The target is a GTP pyrophosphokinase from Paenibacillus, and the sequence used here may be just one domain of the protein.

Target sequence: MATLEKAIKIAVLMHEGQTDKSGRPYILHPLRLMHKATISEDQRIVAVLHDIVENTSYTLNDLKFDGFSDDIISAIDHLTKRENEAYEDYIDRLGQNELAKQVKFLEINDNLRGSSLNSVIDLNSNHIQEYRMAAQRLLG

The binder is a helical miniprotein of 80 residues.

Starting design: MSLREKYRSAVRKMESMSEEERFDELVRLFQEDPMLHNLVSIKFLGEEGDYAEQMRKFLRYAKRKHPEVYRKLAEYYGLN

A model of the two together, with the target as the first chain:
Amino acid sequence: MATLEKAIKIAVLMHEGQTDKSGRPYILHPLRLMHKATISEDQRIVAVLHDIVENTSYTLNDLKFDGFSDDIISAIDHLTKRENEAYEDYIDRLGQNELAKQVKFLEINDNLRGSSLNSVIDLNSNHIQEYRMAAQRLLG
Amino acid sequence: MSLREKYRSAVRKMESMSEEERFDELVRLFQEDPMLHNLVSIKFLGEEGDYAEQMRKFLRYAKRKHPEVYRKLAEYYGLN
Repeated sequence: MATLEKAIKIAVLMHEGQTDKSGRPYILHPLRLMHKATISEDQRIVAVLHDIVENTSYTLNDLKFDGFSDDIISAIDHLTKRENEAYEDYIDRLGQNELAKQVKFLEINDNLRGSSLNSVIDLNSNHIQEYRMAAQRLLG
Repeated sequence: MSLREKYRSAVRKMESMSEEERFDELVRLFQEDPMLHNLVSIKFLGEEGDYAEQMRKFLRYAKRKHPEVYRKLAEYYGLN
């Protein structure tokens, strides 16, 4: 059975060399989400792996091969927007999975907080409207 | 109360508020639950204008009217 430590190792390896808009290591974003995931170890695993399929060559089949549970794989699948999926449909699908929904709120919160180099108030309007619509559909 | 119940309650309460009343409420929400504050902020500050402009307006207001909380707000939003 895959552990949190294994998930962290995979996340670090797969995101290596990626940077955020500020030029900082991208891995810091999944790690922040993991640290904020306080409900369960499954939540921590999904948080640290939340965008690994979307942003790296790592696949859902790789999750299965590496021994992650069906619940974890399903949550990450729900968090991964599919090609040609309308954003609204993606949010509605994501909302069907409680673990994915929990991690999505952590992601939204992290993206709206400032960083030492960039203020959240400089986010482009497209990201904000997506977050507004997501919050409204998931909470409203 | 769940996050959903808190969000719905806050939104309902704030729909009838003036701009300054909403800003005061956003400060109170931040002190109670920063995630809830964040989600409610994008609802109201992204409603009719550039979110960045509205957030700056809110932060200027908070600095003037709620200086005791403003330091934590600035840290939260990465202004320090």

The site is a largely helical surface toward the end of the target chain, running roughly from Phe105 to Gly140 and mixing hydrophobic, polar and charged side chains. Everything said here about structures and binding comes from computation, with nothing measured. Each variant carries mutations in the binder and is compared with the template, the best design up to that point.

## Position 39

Q: What does Leu39Phe do?

A: The modelled interface improves. In the binder's third helix, Leu39 packs only against the target's Phe105, while Phe39 also reaches Ile108, Ala135 and Leu139. The larger ring probably fills a hydrophobic hollow that leucine leaves partly empty. The binder's Gly46 loses a backbone hydrogen bond to the target's Gln129, but the variant still becomes the template.

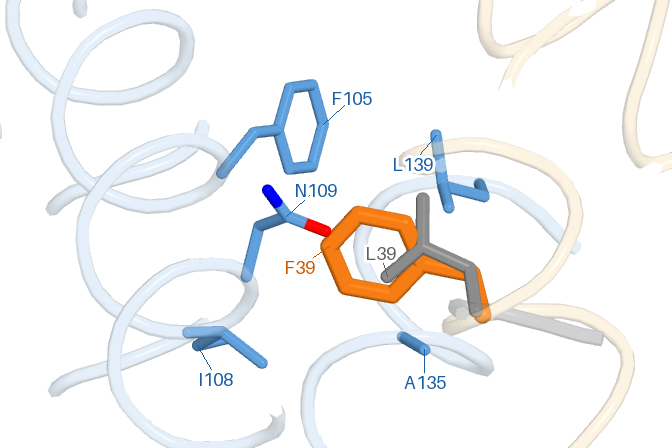
Leu39Phe, with the old side chain in gray, the new one in orange, and target residues including Phe105, Ile108, Ala135 and Leu139 in blue. Only one of the repeated predictions is pictured each time, with dashes for its possible hydrogen bonds; some don't hold up in repeat predictions, and the text doesn't count them.

## Positions 34, 38 and 47

Q: How do Pro34Ile, Asn38Tyr and Glu47Asp fare together?

A: The variant ranks lower. All three lie in the third helix, where Ile34 makes no lasting target contact. Tyr38 trades asparagine's hydrogen bond to the target's Asn109 for one to the Ile108 backbone and packs more broadly, while the binder's Ile42 loses the target's Leu112. Asp47 forms a salt bridge with the target's Arg132, and the binder's Arg56 forms one with Asp122. These gains are not enough, and no single mutation can be blamed from this variant alone.

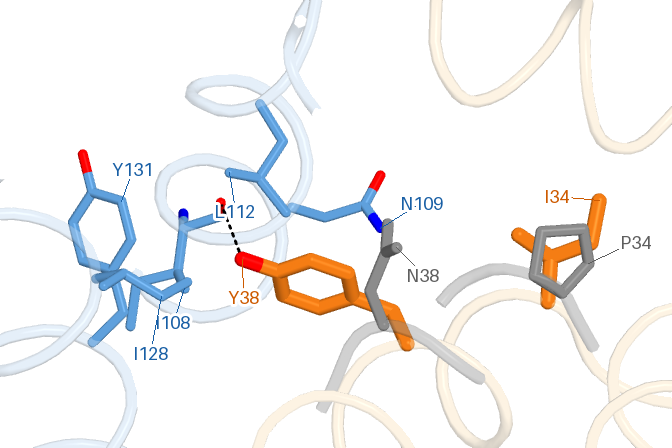
Asn38Tyr and Pro34Ile, with target residues including Ile108, Asn109 and Leu112.

## Position 51

Q: What follows from Tyr51His?

A: It is expected to hurt. Tyr51, in the fourth helix, rests on the target's Ile128. The smaller, more polar histidine instead meets Leu123 and makes a backbone hydrogen bond to Asn124. The binder's Asn38 and Phe39 gain contacts with the target's Asn109, but Asn38 loses Leu112, and Ile42 loses Tyr131 and its backbone bond to Arg132. Tyrosine may help keep the neighbouring helix seated.

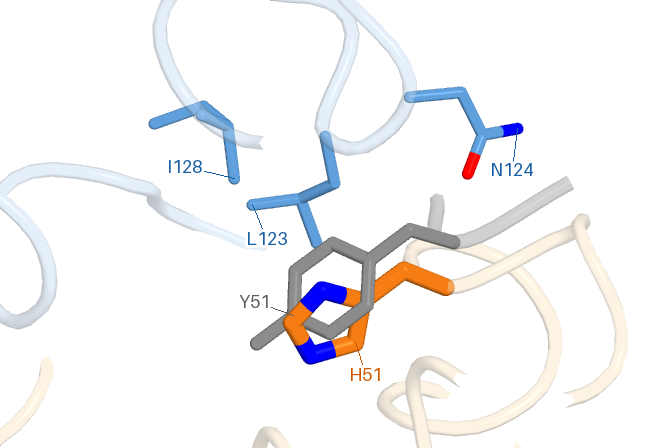
Tyr51His beside the target's Leu123, Asn124 and Ile128.

## Positions 43 and 55

Q: What is the effect of Lys43Tyr with Met55Lys?

A: The design is predicted to bind more tightly. Tyr43 keeps the backbone hydrogen bond to the target's Arg132 and adds packing on Gln136, while Lys55 only grazes Val120. The binder's Arg8 gains contact with the target's Gly140, and Tyr76 and Tyr77 with Arg113. Removing a positive charge near Arg132 and adding a ring is a plausible explanation, though neither mutation is tested alone. Both join the template.

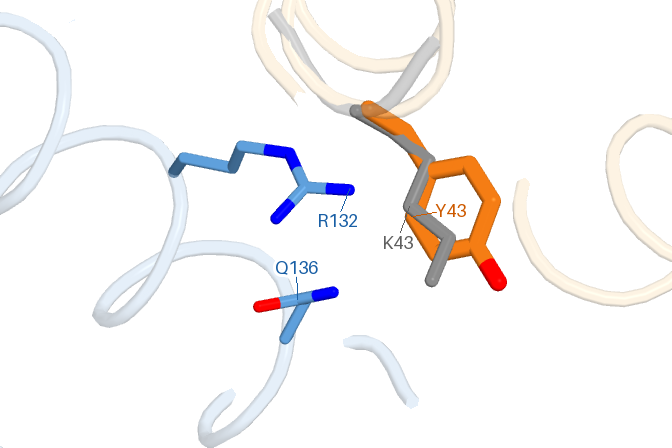
Lys43Tyr with the target's Arg132 and Gln136.

## Position 31

Q: Does Gln31Glu make a difference?

A: The ranking is essentially unchanged. Neither side chain at this second-helix position holds a contact with the target, so the new charge seems to have nothing there to attract or repel. The template keeps Gln31.

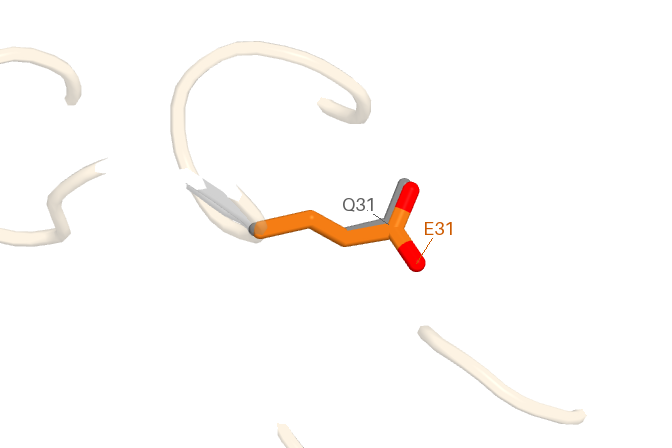
Gln31Glu, with no target residue near enough to be drawn.

## Positions 47 and 55

Q: What happens with Glu47Leu and Lys55Leu?

A: The modelled interface deteriorates sharply. Glu47 lies against the target's Arg132, whereas Leu47 makes a backbone hydrogen bond to it. Leu55, like the lysine, only brushes Val120. The binder shifts on the target and gives up the recently gained contacts with Gly140 and Arg113. Two charged side chains have become hydrophobic without finding new packing, which may account for the loss.

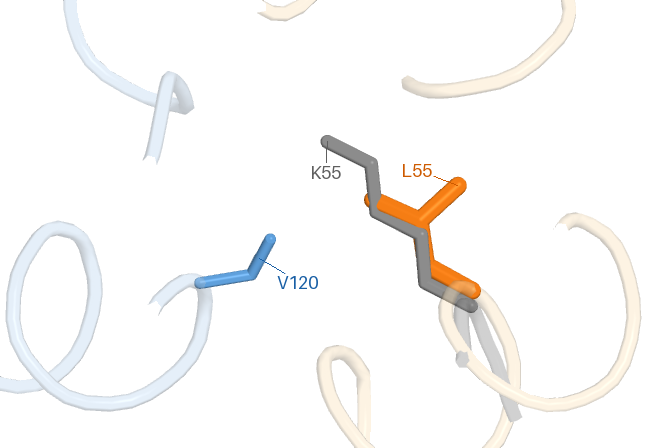
Lys55Leu near the target's Val120, with the old binder superimposed on the new pose.

## Positions 4 and 35

Q: Where do Arg4Gln and Met35Leu leave the design?

A: It ranks lower. In the first helix, Gln4 packs on the target's Leu139 as arginine does, and the binder's Tyr7 gains Gly140. In the third helix, Met35 spans the target's Leu106 and Asn109, but the shorter, branched leucine reaches only Asn109. Either that lost reach or the lost charge at position 4 could be responsible.

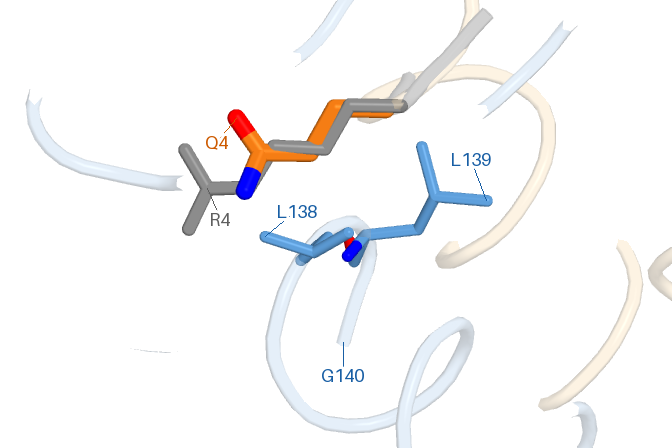
Arg4Gln beside the target's Leu138, Leu139 and Gly140.

## Positions 7, 27 and 48

Q: What comes of Tyr7Trp, Val27Ala and Glu48Lys?

A: Together they are expected to help. Tyr7, in the first helix, packs on the target's Leu139, and the broader tryptophan covers Gln136 and Gly140 as well, though the binder's Arg8 stops packing on Gly140. Positions 27 and 48 make no sustained target contact before or after. Trp7 is thus the likeliest contributor, but indirect effects of the others cannot be excluded. All three are carried forward.

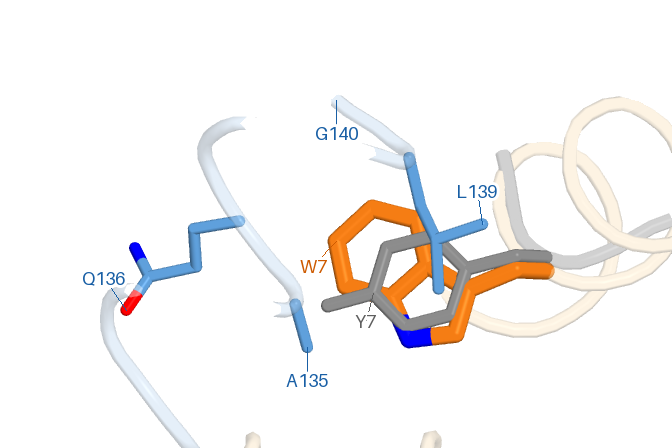
Tyr7Trp with the target's Ala135, Gln136, Leu139 and Gly140.

## Positions 39 and 47

Q: How does the design respond to Phe39Tyr and Glu47Gln?

A: It ranks far lower. No reliable bound arrangement emerges, so there are no new contacts to read. In the template, Phe39 sits among hydrophobic target side chains, where an added hydroxyl might be buried without a partner. Glu47 only skims the target's Arg132, but losing its charge could also matter.

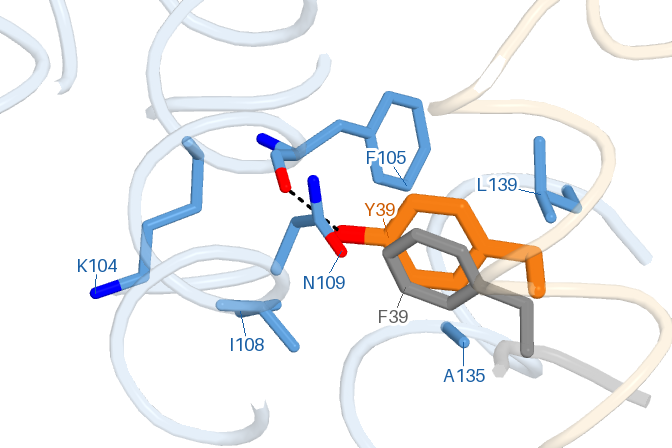
Phe39Tyr among target residues including Phe105, Ile108, Ala135 and Leu139.

## Position 42

Q: What does Ile42Phe change?

A: Predicted binding is much weaker. Phe42 keeps isoleucine's contacts with the target's Leu112, Tyr131 and Arg132 and adds Ile128, and the binder's Phe39 and Gly46 also gain contacts. However, the binder's Arg4 loses its hydrogen bond to the target's Gly140, Trp7 loses Gln136, and Asn38 loses Leu112. The ring may be too bulky for this central spot, disturbing the fit around it.

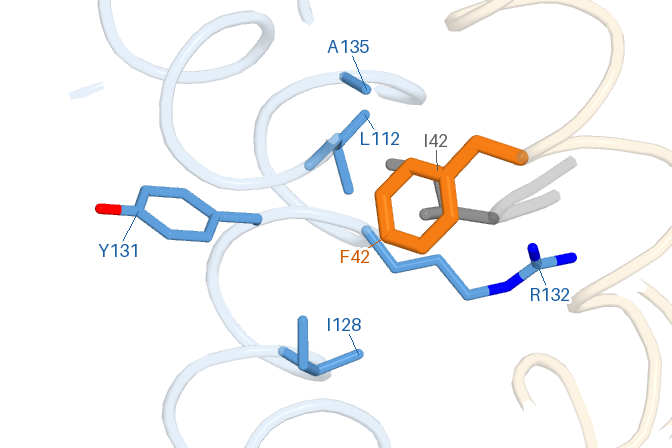
Ile42Phe with the target's Leu112, Ile128, Tyr131 and Arg132.

## Positions 39, 55 and 76

Q: What results from Phe39Met, Lys55Pro and Tyr76Leu?

A: The modelled interface deteriorates severely, and the binder's placement becomes too uncertain to interpret. Met39 removes the ring from the hydrophobic hollow. Pro55 puts a helix-breaking residue in the fourth helix, and Leu76 replaces a fifth-helix tyrosine that packs on the target's Arg113. Any of these could contribute.

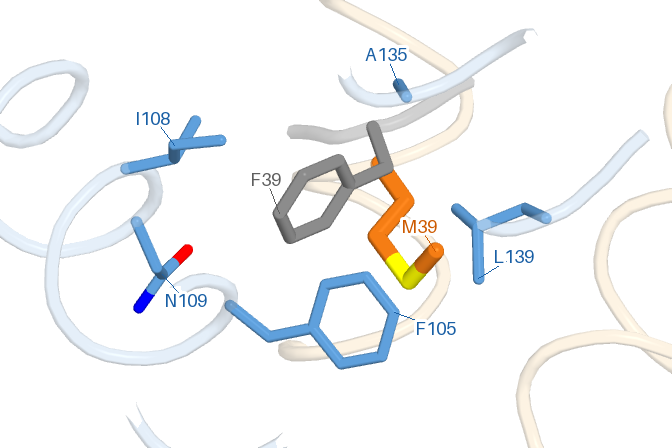
Phe39Met near the target's Phe105, Ile108, Ala135 and Leu139, with the variant superimposed on the earlier design's pose.

## Position 4

Q: How does Arg4Trp compare?

A: It is expected to hurt considerably. In this template, Arg4 packs on the target's Leu139 and hydrogen bonds to the backbone of Leu139 and Gly140. Tryptophan retains only the packing. A long, positively charged hydrogen-bond donor probably suits the exposed backbone oxygens at the end of this target helix, which would also fit the earlier result with glutamine.

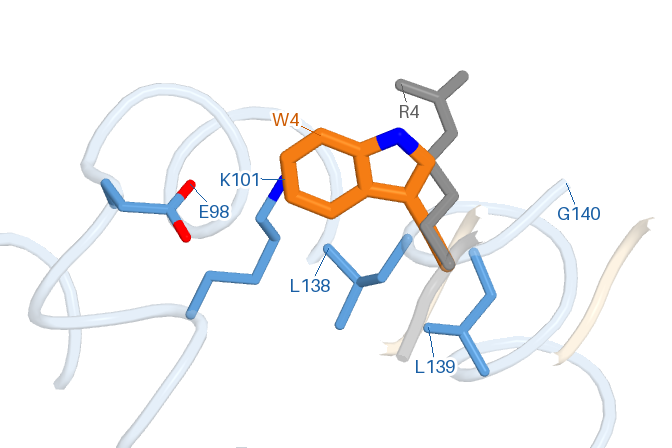
Arg4Trp with target residues including Lys101, Leu139 and Gly140.

## Position 35

Q: What happens with Met35Arg?

A: The variant ranks far below the template. Met35 lies on the target's Leu106 and Asn109, but Arg35 ends up against the target's Phe65 as the binder moves, and Phe39 loses the target's Ala135. A charged tip seems poorly suited to the partly hydrophobic spot that methionine occupies.

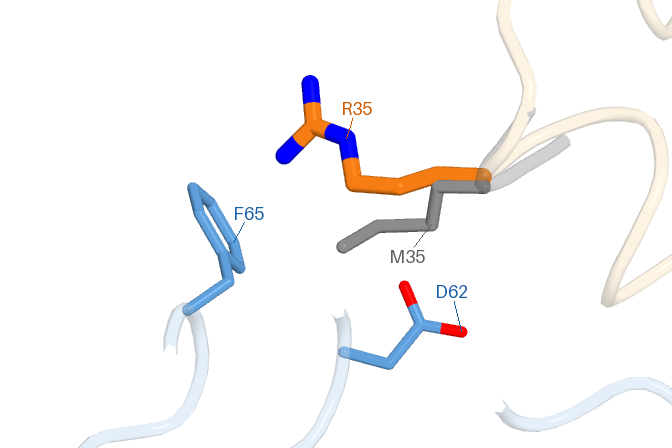
Met35Arg near the target's Asp62 and Phe65, with the old binder superimposed on the new pose.

## Position 38

Q: What does Asn38Tyr do on its own?

A: The design is predicted to bind much more weakly. As before, tyrosine replaces the hydrogen bond to the target's Asn109 with one to the Ile108 backbone, and packs on Ile108, Asn109 and Leu112. The binder's Tyr77 loses the target's Arg113. The contacts do not fully explain so large a drop, but both variants with Tyr38 suggest that a small polar side chain fits better.

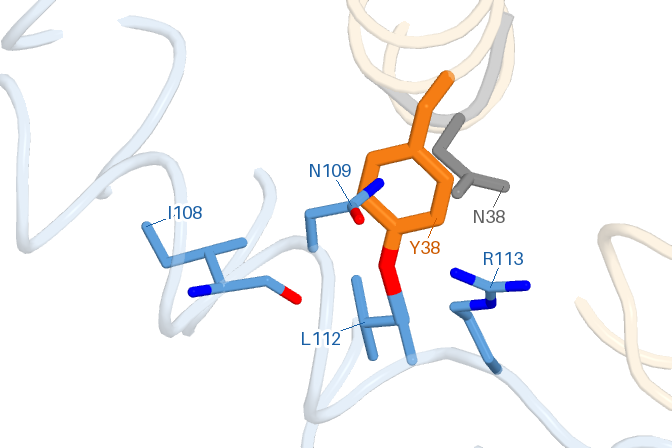
Asn38Tyr with the target's Ile108, Asn109, Leu112 and Arg113.

## Positions 3 and 77

Q: What is the outcome of Leu3Ile with Tyr77Asn?

A: The modelled interface deteriorates. Ile3, in the first helix, keeps leucine's contacts with the target's Phe105 and Leu139. In the fifth helix, Tyr77 packs on the target's Arg113, while Asn77 only brushes Arg113, Ser115 and Ser116. The binder's Tyr76 also loses its backbone bond to Arg113, and Met35 loses the target's Leu106. Removing the ring is a plausible cause, although Ile3 may share the blame.

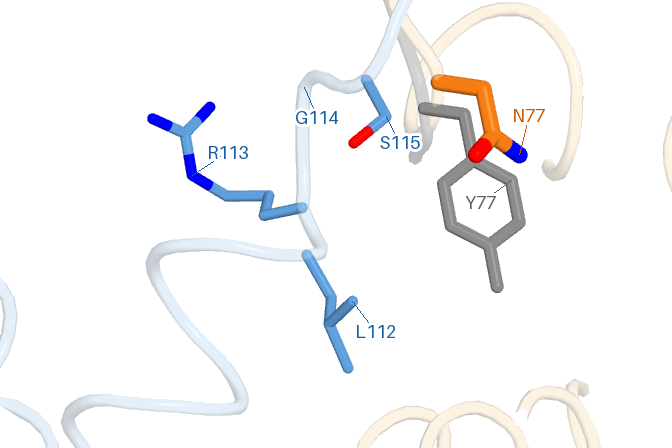
Tyr77Asn beside the target's Leu112, Arg113, Gly114 and Ser115.

## Positions 3 and 43

Q: And if Leu3Ile is paired with Tyr43Arg?

A: This pair ranks much lower. Ile3 now touches the target's Phe105 but not Leu139. Arg43 loses the backbone bond to Arg132 and scarcely reaches Gln136. Despite some new packing by the binder's Phe39 and Ile42, Arg4 loses the target's Gly140 and sits near the like-charged Lys101, Trp7 loses Gln136, and Met35 loses Leu106. Restoring a positive charge near Arg132 may be costly, but the two mutations cannot be separated.

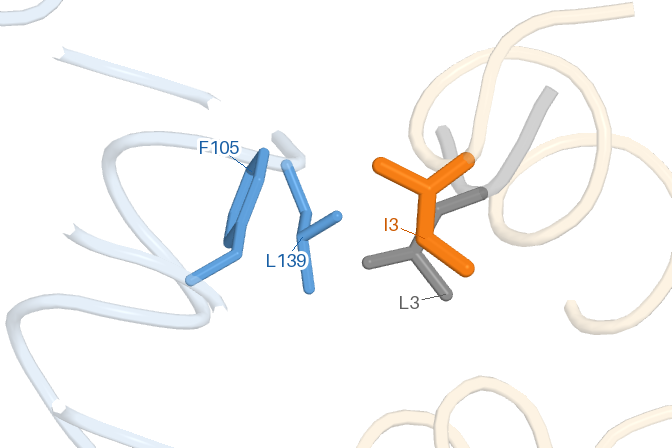
Leu3Ile with the target's Phe105 and Leu139.

## Positions 7 and 76

Q: What do Trp7Val and Tyr76Trp do?

A: They are expected to hurt badly, and the prediction finds no dependable placement for the binder. Valine is probably too small to cover the target's Gln136, Leu139 and Gly140 as Trp7 does. Trp76 changes the shape of the ring that lies on the target's Arg113. Which matters more is unresolved.

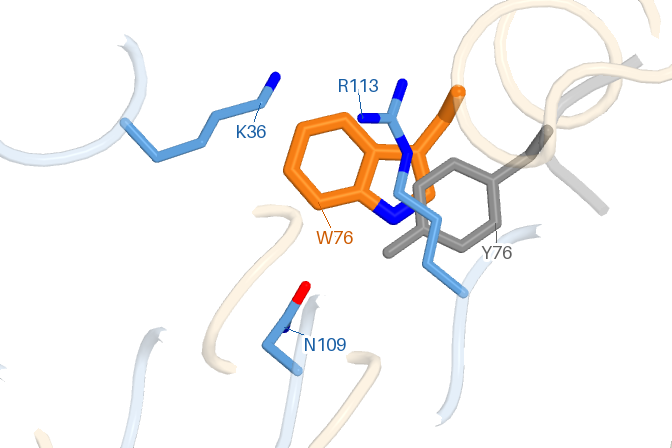
Tyr76Trp near the target's Lys36, Asn109 and Arg113.

## What the predictions favor

The best design overall carries Tyr7Trp, Val27Ala, Leu39Phe, Lys43Tyr, Glu48Lys and Met55Lys. It ranks far above the starting design, and its interface is predicted with confidence.

Final design: MSLREKWRSAVRKMESMSEEERFDELARLFQEDPMLHNFVSIYFLGEKGDYAEQKRKFLRYAKRKHPEVYRKLAEYYGLN

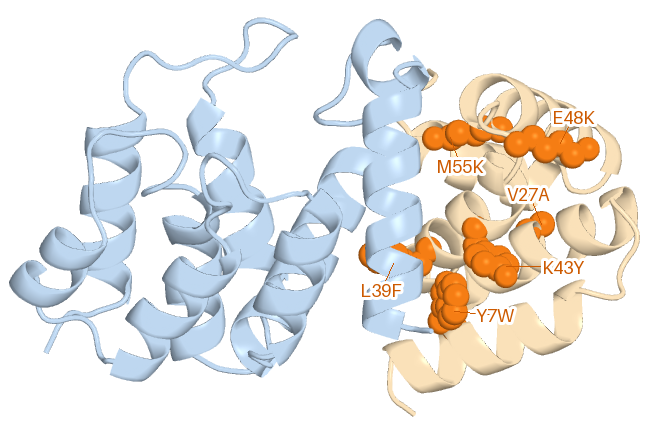
The final complex, with the target in pale blue, the binder in pale orange, and side chains that differ from the start as orange spheres.

The predictions favor an interface built around the binder's third helix. Phe39 fills the hydrophobic hollow formed by the target's Phe105, Ile108, Ala135 and Leu139, and the more compact Ile42 fits against Leu112, Tyr131 and Arg132. Beside them, the models prefer a small polar Asn38 to bond with the target's Asn109, and a flexible, uncharged Met35 to reach Leu106.

Around this core, the favored design lays aromatic rings on the target: Trp7 and Tyr43 by Gln136, Tyr51 on Ile128, and Tyr76 and Tyr77 on Arg113. Of these, only Tyr51 is tested alone. In the first helix, Leu3 adds hydrophobic packing and Arg4 donates hydrogen bonds to the target backbone at Leu139 and Gly140.

The predictions argue against bulky rings at binder positions 4, 38 and 42, arginine at 35, and histidine at 51. Less certainly, they also disfavor a positive charge at 43, replacing Phe39 or Glu47, and shrinking the outer aromatic residues. Extra contacts at one position tend to be a poor bargain in these models when they displace good ones elsewhere.